Engineer: What is the target?

Analyst: It is DndE, a DNA sulfur modification protein from Pseudomonas, or possibly one domain of it. The site is a mostly helical surface with nonpolar patches, charged side chains and adjoining loops.

Engineer: The target sequence is: MIDRVRLTAAAKNQLITIKKRTGIVHYNSICRHAMCISLSASSDLVVERLSFSEGLEIDWSVLTGGNEELYINIIKASLGKEDVSEELLKDMATAHIHRGLSYIFSRPDNELFSSALLG

The starting design, a 66-residue minibinder, is: NRLRELLEKAIKSHKSLDPETAEKIVEFLEKLFGGEPVDLEEYLKDEDEATGPIFREVYNIAAALQ

In silico complex, binder last:
Amino acid sequence: MIDRVRLTAAAKNQLITIKKRTGIVHYNSICRHAMCISLSASSDLVVERLSFSEGLEIDWSVLTGGNEELYINIIKASLGKEDVSEELLKDMATAHIHRGLSYIFSRPDNELFSSALLG
Amino acid sequence: NRLRELLEKAIKSHKSLDPETAEKIVEFLEKLFGGEPVDLEEYLKDEDEATGPIFREVYNIAAALQ
């Protein structure tokens, strides 16, 4: 299972900035939203090699707000597979969070959590 | 809606949920994404510590993305 997710230094800075722009109290709420935005996107996910130097680690239980199995199952559903390695699940969760943070960070303030991302 | 479909599959495969509760959450989810007004507190009053958090999270995901 996933025990924690690591963020790059750039993603950590995006997260800090998004928190300030939105007033959302907890980083884990922003990360959950980011993951869902990325999962909703029609674009193919590109998994790249990341450097986590000077980044941030977040426990999976904290990130998911205690809904660990729900989010694991969402990722498995997105892959169309029941038998997914822990390493792939962790890589996919990490990639979705990073892509989602980048999407939110790039938006103007009046569209930060727009439903237009569902399409 | 891609996320709605993923959530439905995730709920139906959730090992901690009995089938009756899973069906209730899927109906709740369909109402949320269909734009029907829902009262989260009405759904929560009959749920326990194992199922209430799932209803709440589904509600939060749907609300945040609309």
């Amino acid at each position: 299972m996933i025990d924690r997710v690591r963020l790059t230094a750039a993603a950590k800075n995006q997260l800090i900035t998004i928190k300030k722009r939105t007033g959302i109290v907890h980083y884990n709420s922003i990360c959950r939203h980011a993951m869902c935005i990325s999962l909703s996107a029609s674009s193919d996910l590109v998994v790249e090699r990341l450097s986590f130097s000077e980044g941030l680690e977040i426990d999976w239980s904290v990130l998911t707000g205690g809904n660990e199995e729900l989010y694991i199952n969402i990722i498995k559903a997105s892959l169309g597979k029941e038998d997914v390695s822990e390493e792939l699940l962790k890589d996919m969760a990490t990639a979705h969070i990073h892509r989602g943070l980048s999407y939110i960070f790039s938006r103007p303030d009046n569209e930060l959590f727009s439903s237009a991302l569902l399409g | 809606n891609r996320l709605r479909e993923l959530l439905e599959k995730a709920i139906k495969s959730h090992k901690s949920l009995d089938p009756e509760t899973a069906e209730k959450i899927v109906e709740f989810l369909e109402k949320l994404f269909g734009g029907e007004p829902v009262d989260l507190e009405e759904y929560l009053k009959d749920e326990d510590e194992a199922t209430g958090p799932i209803f709440r999270e589904v509600y939060n995901i749907a609300a945040a993305l609309q």

How do they meet?

Analyst: Every structure and outcome here comes from computational prediction, not from an assay. The binder's helix 1 lies along target Leu39, Ser40, Asn73, Ile74 and Ala77, and the following loop meets target Glu69. Its helix 4 covers target Cys36, Ile37 and Tyr71, with binder Glu57 forming a salt bridge to target Arg32.

Engineer: Each round edits the binder and is compared with the running best, initially the starting design. What about asparagine 1 to tyrosine, leucine 6 to alanine and alanine 64 to glutamine?

Analyst: Predicted affinity decreases. Gln64 gains a hydrogen bond to target His33, but Ala6 loses the leucine's reach to target Leu39 and Ser78, and binder Arg2 loses its hydrogen bond to the Leu39 backbone. Tyr1 stays off the interface. The lost packing may outweigh the new bond.

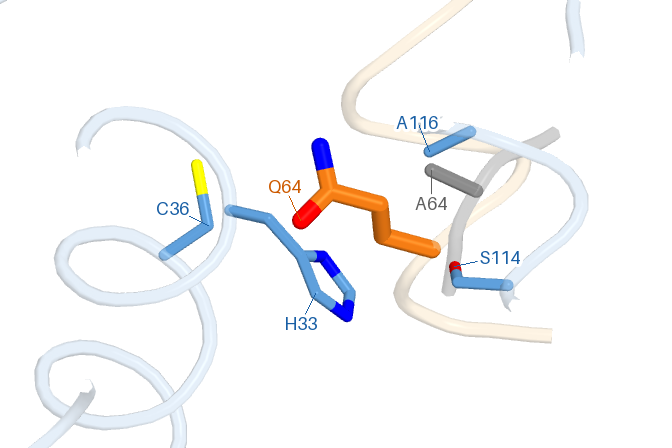
Alanine 64 to glutamine near target His33 and Cys36, with the old side chain gray, the new one orange and target residues blue. Each close-up shows one of several predicted models, with close polar atoms joined by dashes; the text follows the consensus of the predictions, so the two can differ.

Engineer: Leucine 7 to methionine, alanine 10 to methionine and alanine 64 to histidine?

Analyst: Predicted binding is much weaker. His64 hydrogen-bonds to target His33, but Met7 only grazes target Ile74, which the leucine rested against. Met10 adds contact with target Leu70 but loses a backbone hydrogen bond to target Asn73. Binder Arg2, Lys9 and Ser13 also lose interactions, suggesting that extra bulk displaces helix 1.

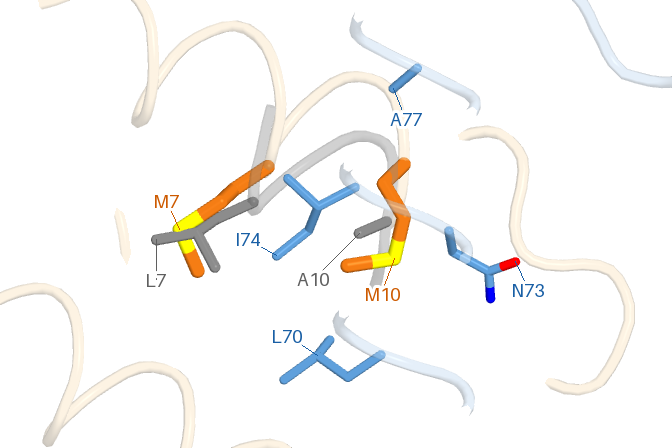
Alanine 10 to methionine and leucine 7 to methionine beside target Leu70, Asn73 and Ile74.

Engineer: Leucine 3 to isoleucine, isoleucine 54 to tyrosine and glutamate 57 to arginine?

Analyst: These are predicted to impair binding severely. Arg57 puts a positive charge beside target Arg32, replacing the salt bridge with likely repulsion, and loses the hydrogen bond to target Tyr71. Ile3 loosens contact with target Ser40, while position 54 stays peripheral.

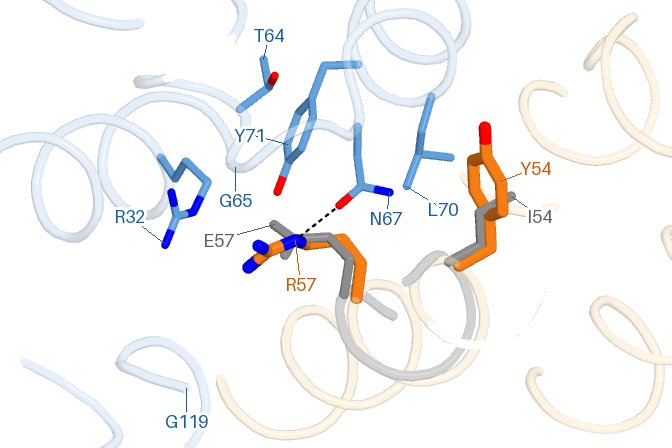
Glutamate 57 to arginine and isoleucine 54 to tyrosine near target Arg32, Asn67 and Tyr71.

Engineer: Histidine 14 to methionine, asparagine 60 to glutamine and leucine 65 to methionine?

Analyst: Predicted affinity increases, and this becomes the running best. Met65 keeps target Ile37 and also reaches Cys36, a nonpolar patch that plausibly suits a flexible, hydrophobic chain. Met14 keeps the histidine's contacts with target Glu69 and Leu70, and Gln60 has no lasting contact. No single edit can take the credit.

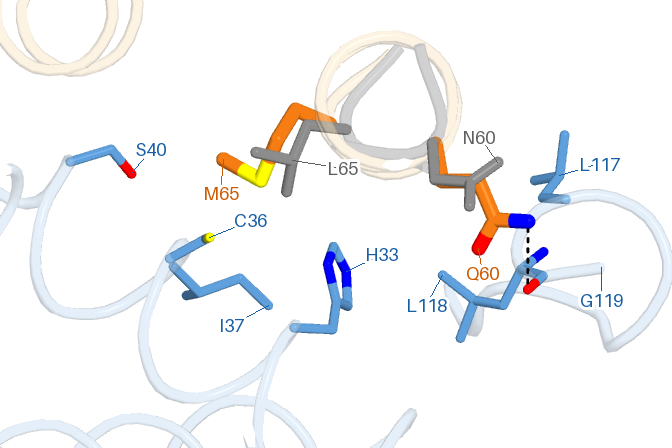
Leucine 65 to methionine and asparagine 60 to glutamine near target Cys36, Ile37 and Leu117.

Engineer: Isoleucine 11 to arginine and alanine 64 to proline?

Analyst: Predicted affinity decreases sharply, and the binder cannot be placed reliably. Previously, Ile11 brushed target Leu70 and Ala64 sat against target His33. Proline may disrupt helix 4, or arginine may fit poorly beside a leucine.

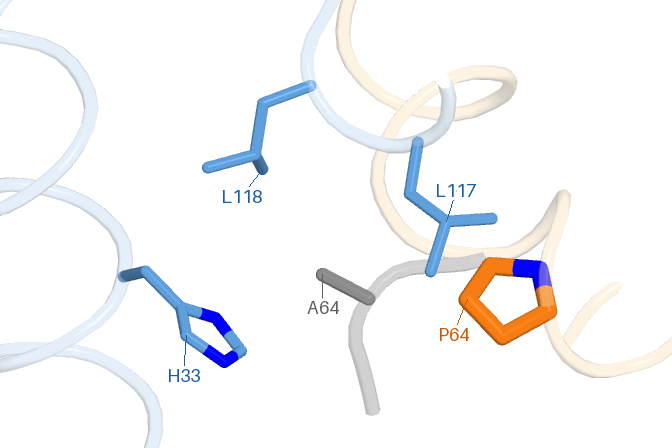
Alanine 64 to proline, overlaid on the earlier design's pose, near target His33 and Leu117.

Engineer: Leucine 6 to phenylalanine and glutamate 57 to glutamine?

Analyst: The pair is predicted to be neutral and is not kept. Phe6 holds target Ala77 and Ser78 but loses Leu39. Gln57 gives up the salt bridge, yet retains its packing and the hydrogen bond to target Tyr71, so the charge itself may be dispensable.

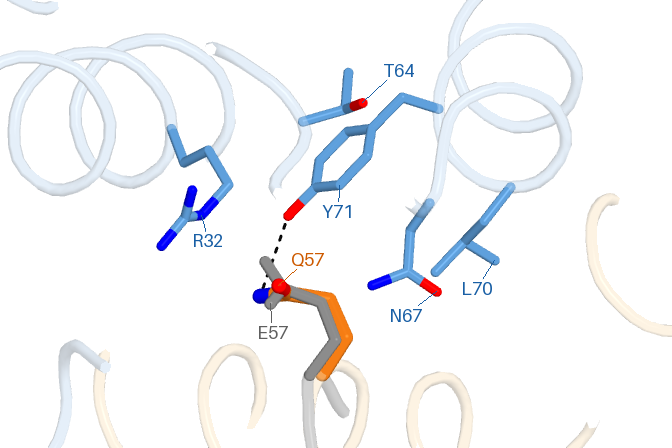
Glutamate 57 to glutamine among target Arg32, Asn67, Leu70 and Tyr71.

Engineer: Leucine 7 to lysine and alanine 10 to threonine?

Analyst: They are predicted to be strongly deleterious, and no dependable complex emerges. Both original residues lay against target Ile74. A charge there, or a branched side chain in alanine's space, could spoil the fit.

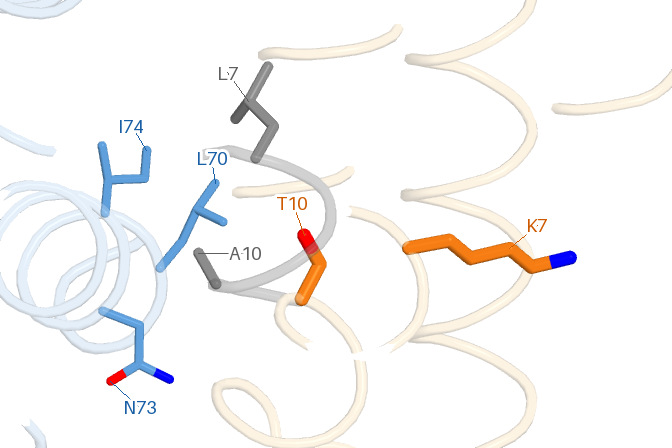
Alanine 10 to threonine and leucine 7 to lysine, overlaid on the earlier design's pose, near target Asn73 and Ile74.

Engineer: Leucine 3 to phenylalanine and alanine 63 to glutamate?

Analyst: Predicted binding is about the same. Phe3 extends beyond target Ser40 to Cys36 and Leu39, but binder Arg2, Ile61 and Ala64 each lose packing, perhaps cancelling the gain. Position 63 remains marginal, and the running best stands.

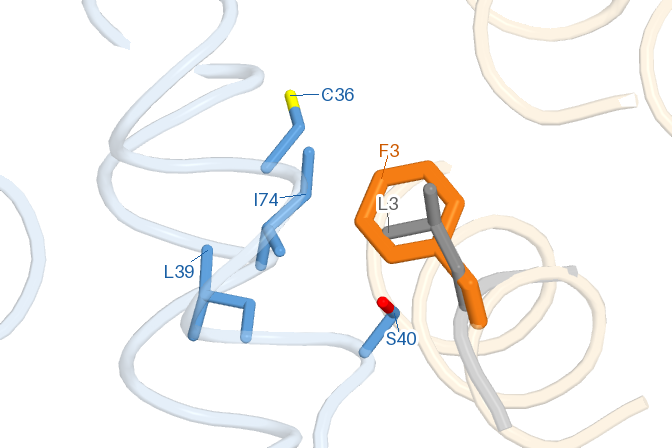
Leucine 3 to phenylalanine near target Cys36, Leu39 and Ser40.

Engineer: Glycine 52 to lysine and proline 53 to methionine?

Analyst: These are predicted to improve binding, and both carry forward. Where proline only skimmed target Asn67, Met53 forms a backbone hydrogen bond to it and lies against target Gly66. Unlike proline, methionine has a backbone NH to donate. Lys52 makes no persistent contact, though replacing glycine could steady the helix.

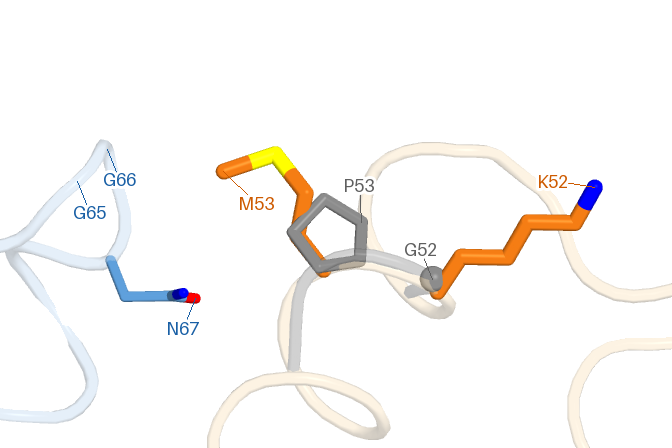
Proline 53 to methionine and glycine 52 to lysine beside target Gly65, Gly66 and Asn67.

Engineer: Glutamate 57 to leucine, glutamine 60 to methionine and alanine 63 to asparagine?

Analyst: Predicted binding is far weaker. Leu57 keeps the packing but can bond with neither target Arg32 nor Tyr71, and binder Met53 loses its backbone bond. Met60 gains target Leu117, while Asn63 stays marginal. Since glutamine was tolerated, position 57 probably needs a polar tip.

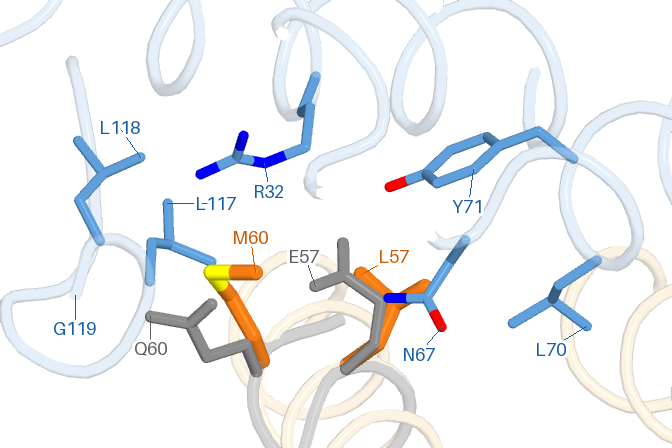
Glutamate 57 to leucine and glutamine 60 to methionine near target Arg32, Tyr71 and Leu117.

Engineer: Phenylalanine 55 to tyrosine and alanine 64 to methionine?

Analyst: Predicted affinity is essentially unchanged, so neither is adopted. Position 55 stays clear of the target, and Met64 keeps target His33 but loses Leu117.

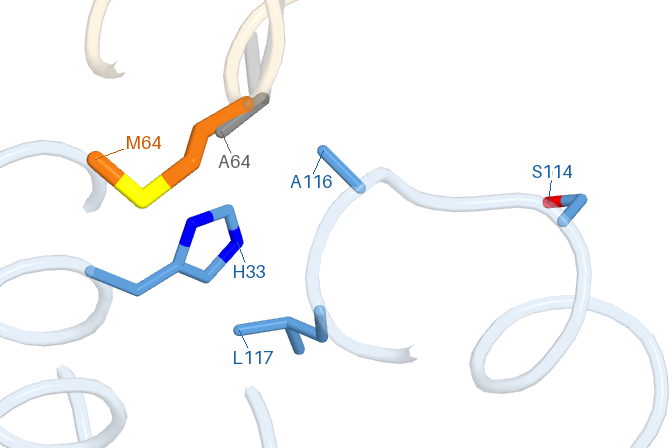
Alanine 64 to methionine near target His33 and Leu117.

Engineer: Alanine 10 to isoleucine, methionine 14 to histidine and serine 16 to histidine?

Analyst: They are predicted to impair binding greatly. Ile10 adds target Ala77 to its contacts, but both histidines sit away from the target, and the hydrogen bonds from binder residues 15 and 16 to target Glu69 disappear. The starting design accommodated His14, so suspicion falls more on crowding at 10 or losing serine's hydroxyl.

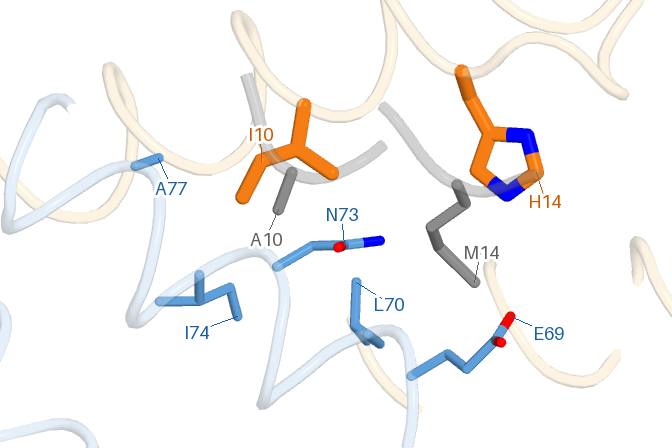
Alanine 10 to isoleucine and methionine 14 to histidine near target Glu69, Asn73 and Ile74.

Engineer: Glutamate 47 to valine and alanine 64 to methionine?

Analyst: The predicted effect is neutral, leaving the running best in place. Loop position 47 is outside the interface, and here Met64 touches target His33 and Leu117 just as alanine does.

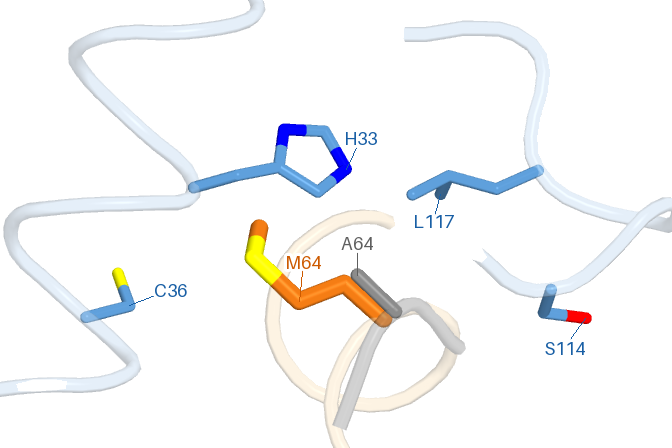
Alanine 64 to methionine beside target His33, Cys36 and Leu117.

Engineer: Lysine 9 to glutamine and aspartate 48 to serine?

Analyst: Predicted binding holds level, and neither is retained. Gln9 rests against target Ala77 as lysine does, suggesting that this contact needs no charge. Position 48 does not engage the target.

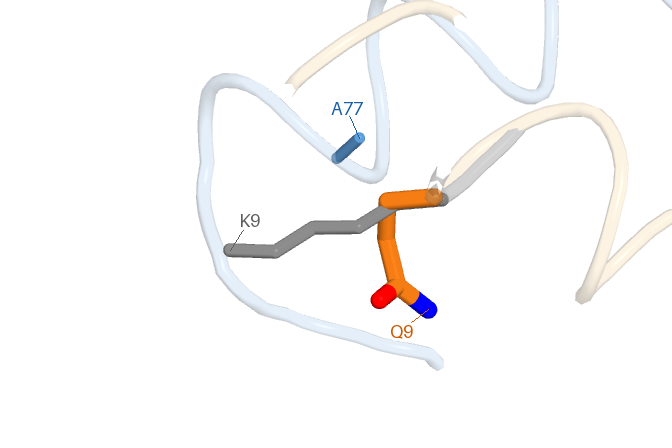
Lysine 9 to glutamine beside target Ala77.

Engineer: Isoleucine 54 to valine, phenylalanine 55 to tyrosine and alanine 64 to methionine?

Analyst: This set is predicted to be neutral and is left behind. Val54 grazes target Asn67 like isoleucine, Tyr55 stays off the interface, and Met64 keeps only target His33.

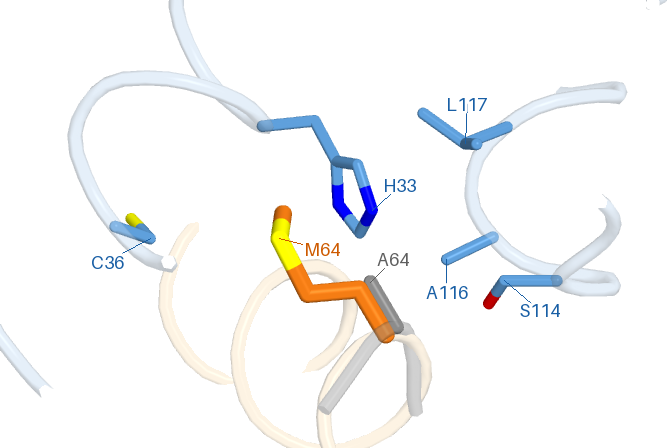
Alanine 64 to methionine near target His33, Ala116 and Leu117.

Engineer: Leucine 6 to phenylalanine and isoleucine 61 to tyrosine?

Analyst: Predicted affinity decreases steeply. Tyr61 keeps target Cys36 and adds His33, plus hydrogen bonds to target Tyr71 and the Arg32 backbone. However, Phe6 loses target Leu39, and binder Arg2 and Glu57 shed contacts. Phe6 appeared in a neutral round, so the bulky tyrosine is the likelier cause, despite its new bonds.

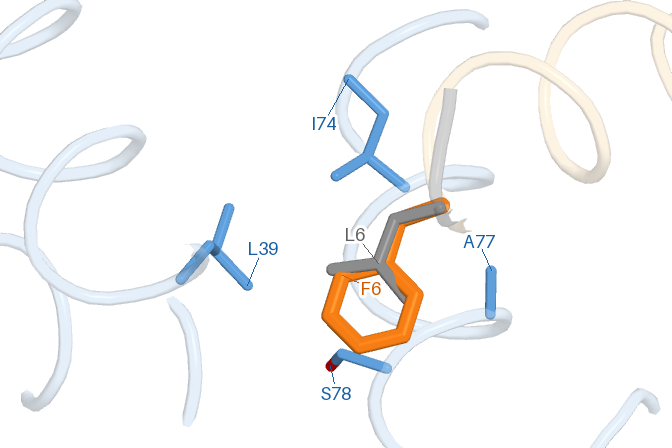
Leucine 6 to phenylalanine near target Leu39, Ala77 and Ser78.

Engineer: Arginine 2 to histidine, methionine 53 to tyrosine and glutamate 57 to aspartate?

Analyst: The combination is predicted to be deleterious. His2 loses the hydrogen bond to the target's Leu39 backbone, and Tyr53 loses contact with target Gly66. The shorter Asp57 keeps the salt bridge and its bond to target Tyr71, but no longer lies against target Asn67 and Leu70. Any of these losses could contribute.

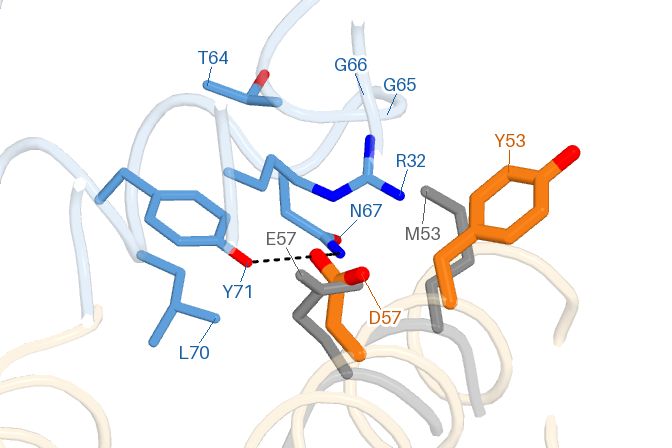
Glutamate 57 to aspartate and methionine 53 to tyrosine near target Arg32, Gly66, Asn67 and Tyr71.

Engineer: Serine 13 to tyrosine, methionine 14 to asparagine and methionine 53 to isoleucine?

Analyst: Predicted binding is comparable, so the running best stays. Tyr13 spreads over target Asn73, Lys76, Ala77 and Glu82, far beyond serine's light contact. That may offset the looser contacts of Asn14 and Ile53, and the loop's lost hydrogen bonds to target Glu69.

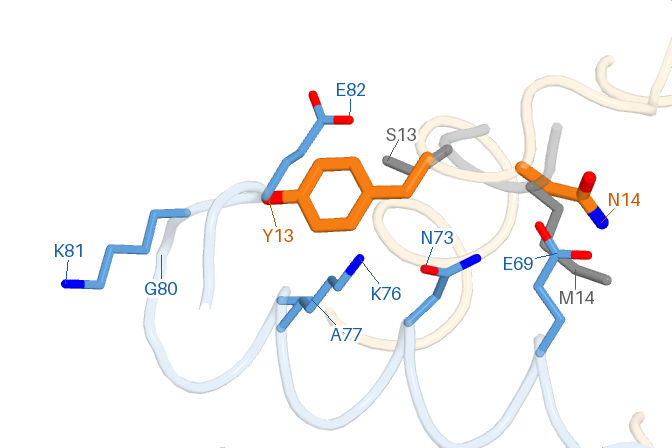
Serine 13 to tyrosine and methionine 14 to asparagine near target Glu69, Asn73, Lys76 and Glu82.

Engineer: Arginine 2 to valine, serine 13 to tyrosine and glutamate 57 to arginine?

Analyst: Predicted binding is much weaker, with no trustworthy placement to inspect. Valine cannot reproduce arginine's side-chain hydrogen bonding, and Arg57 would again face target Arg32. Both are likelier causes than Tyr13, which was tolerated before.

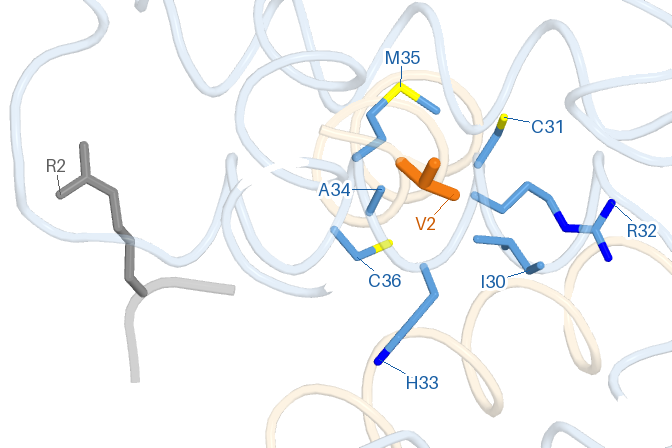
Arginine 2 to valine, overlaid on the earlier design's pose, with target Arg32, His33 and Cys36 drawn.

Engineer: Which design comes out best overall?

Analyst: The one from round nine, carrying Met14, Lys52, Met53, Gln60 and Met65. Its interface is confidently modelled, and predicted binding is stronger than at the start.

Its sequence is: NRLRELLEKAIKSMKSLDPETAEKIVEFLEKLFGGEPVDLEEYLKDEDEATKMIFREVYQIAAAMQ

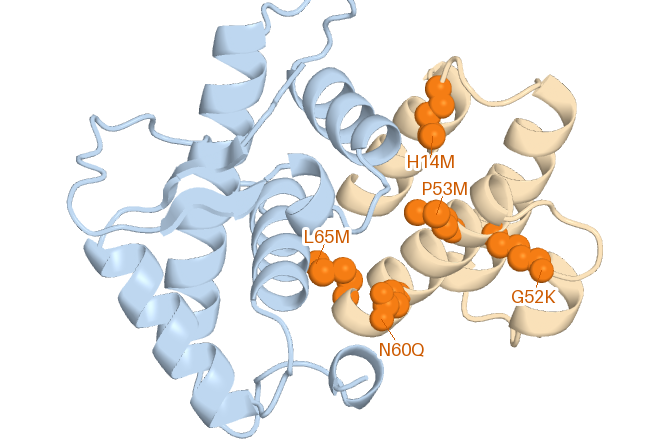
The final complex, with the target pale blue, the binder pale orange and side chains that differ from the start as orange spheres.

Engineer: What does this target want from a binder?

Analyst: Edits came in groups, so individual preferences are inferences. On the binder's helix 1, the predictions favor Arg2 bonding to the target's Leu39 backbone, a sizeable hydrophobic residue at 6, and Leu7 with a small Ala10 against target Ile74. In the loop, they favor Met14 over target Leu70 and Ser16 bonding to target Glu69.

On helix 4, they favor Met53 by target Gly66 and Asn67, and glutamate or glutamine at 57, long and polar enough to cover target Leu70 and bond with Tyr71. Ile61 and Met65 supply nonpolar cover for target Cys36 and Ile37, while alanine suffices at 64.

They argue against a positive or purely nonpolar residue at 57, charge at 7, added bulk at 10 or 61, and proline at 64. Here, new contacts seem to count for little when they cost existing ones.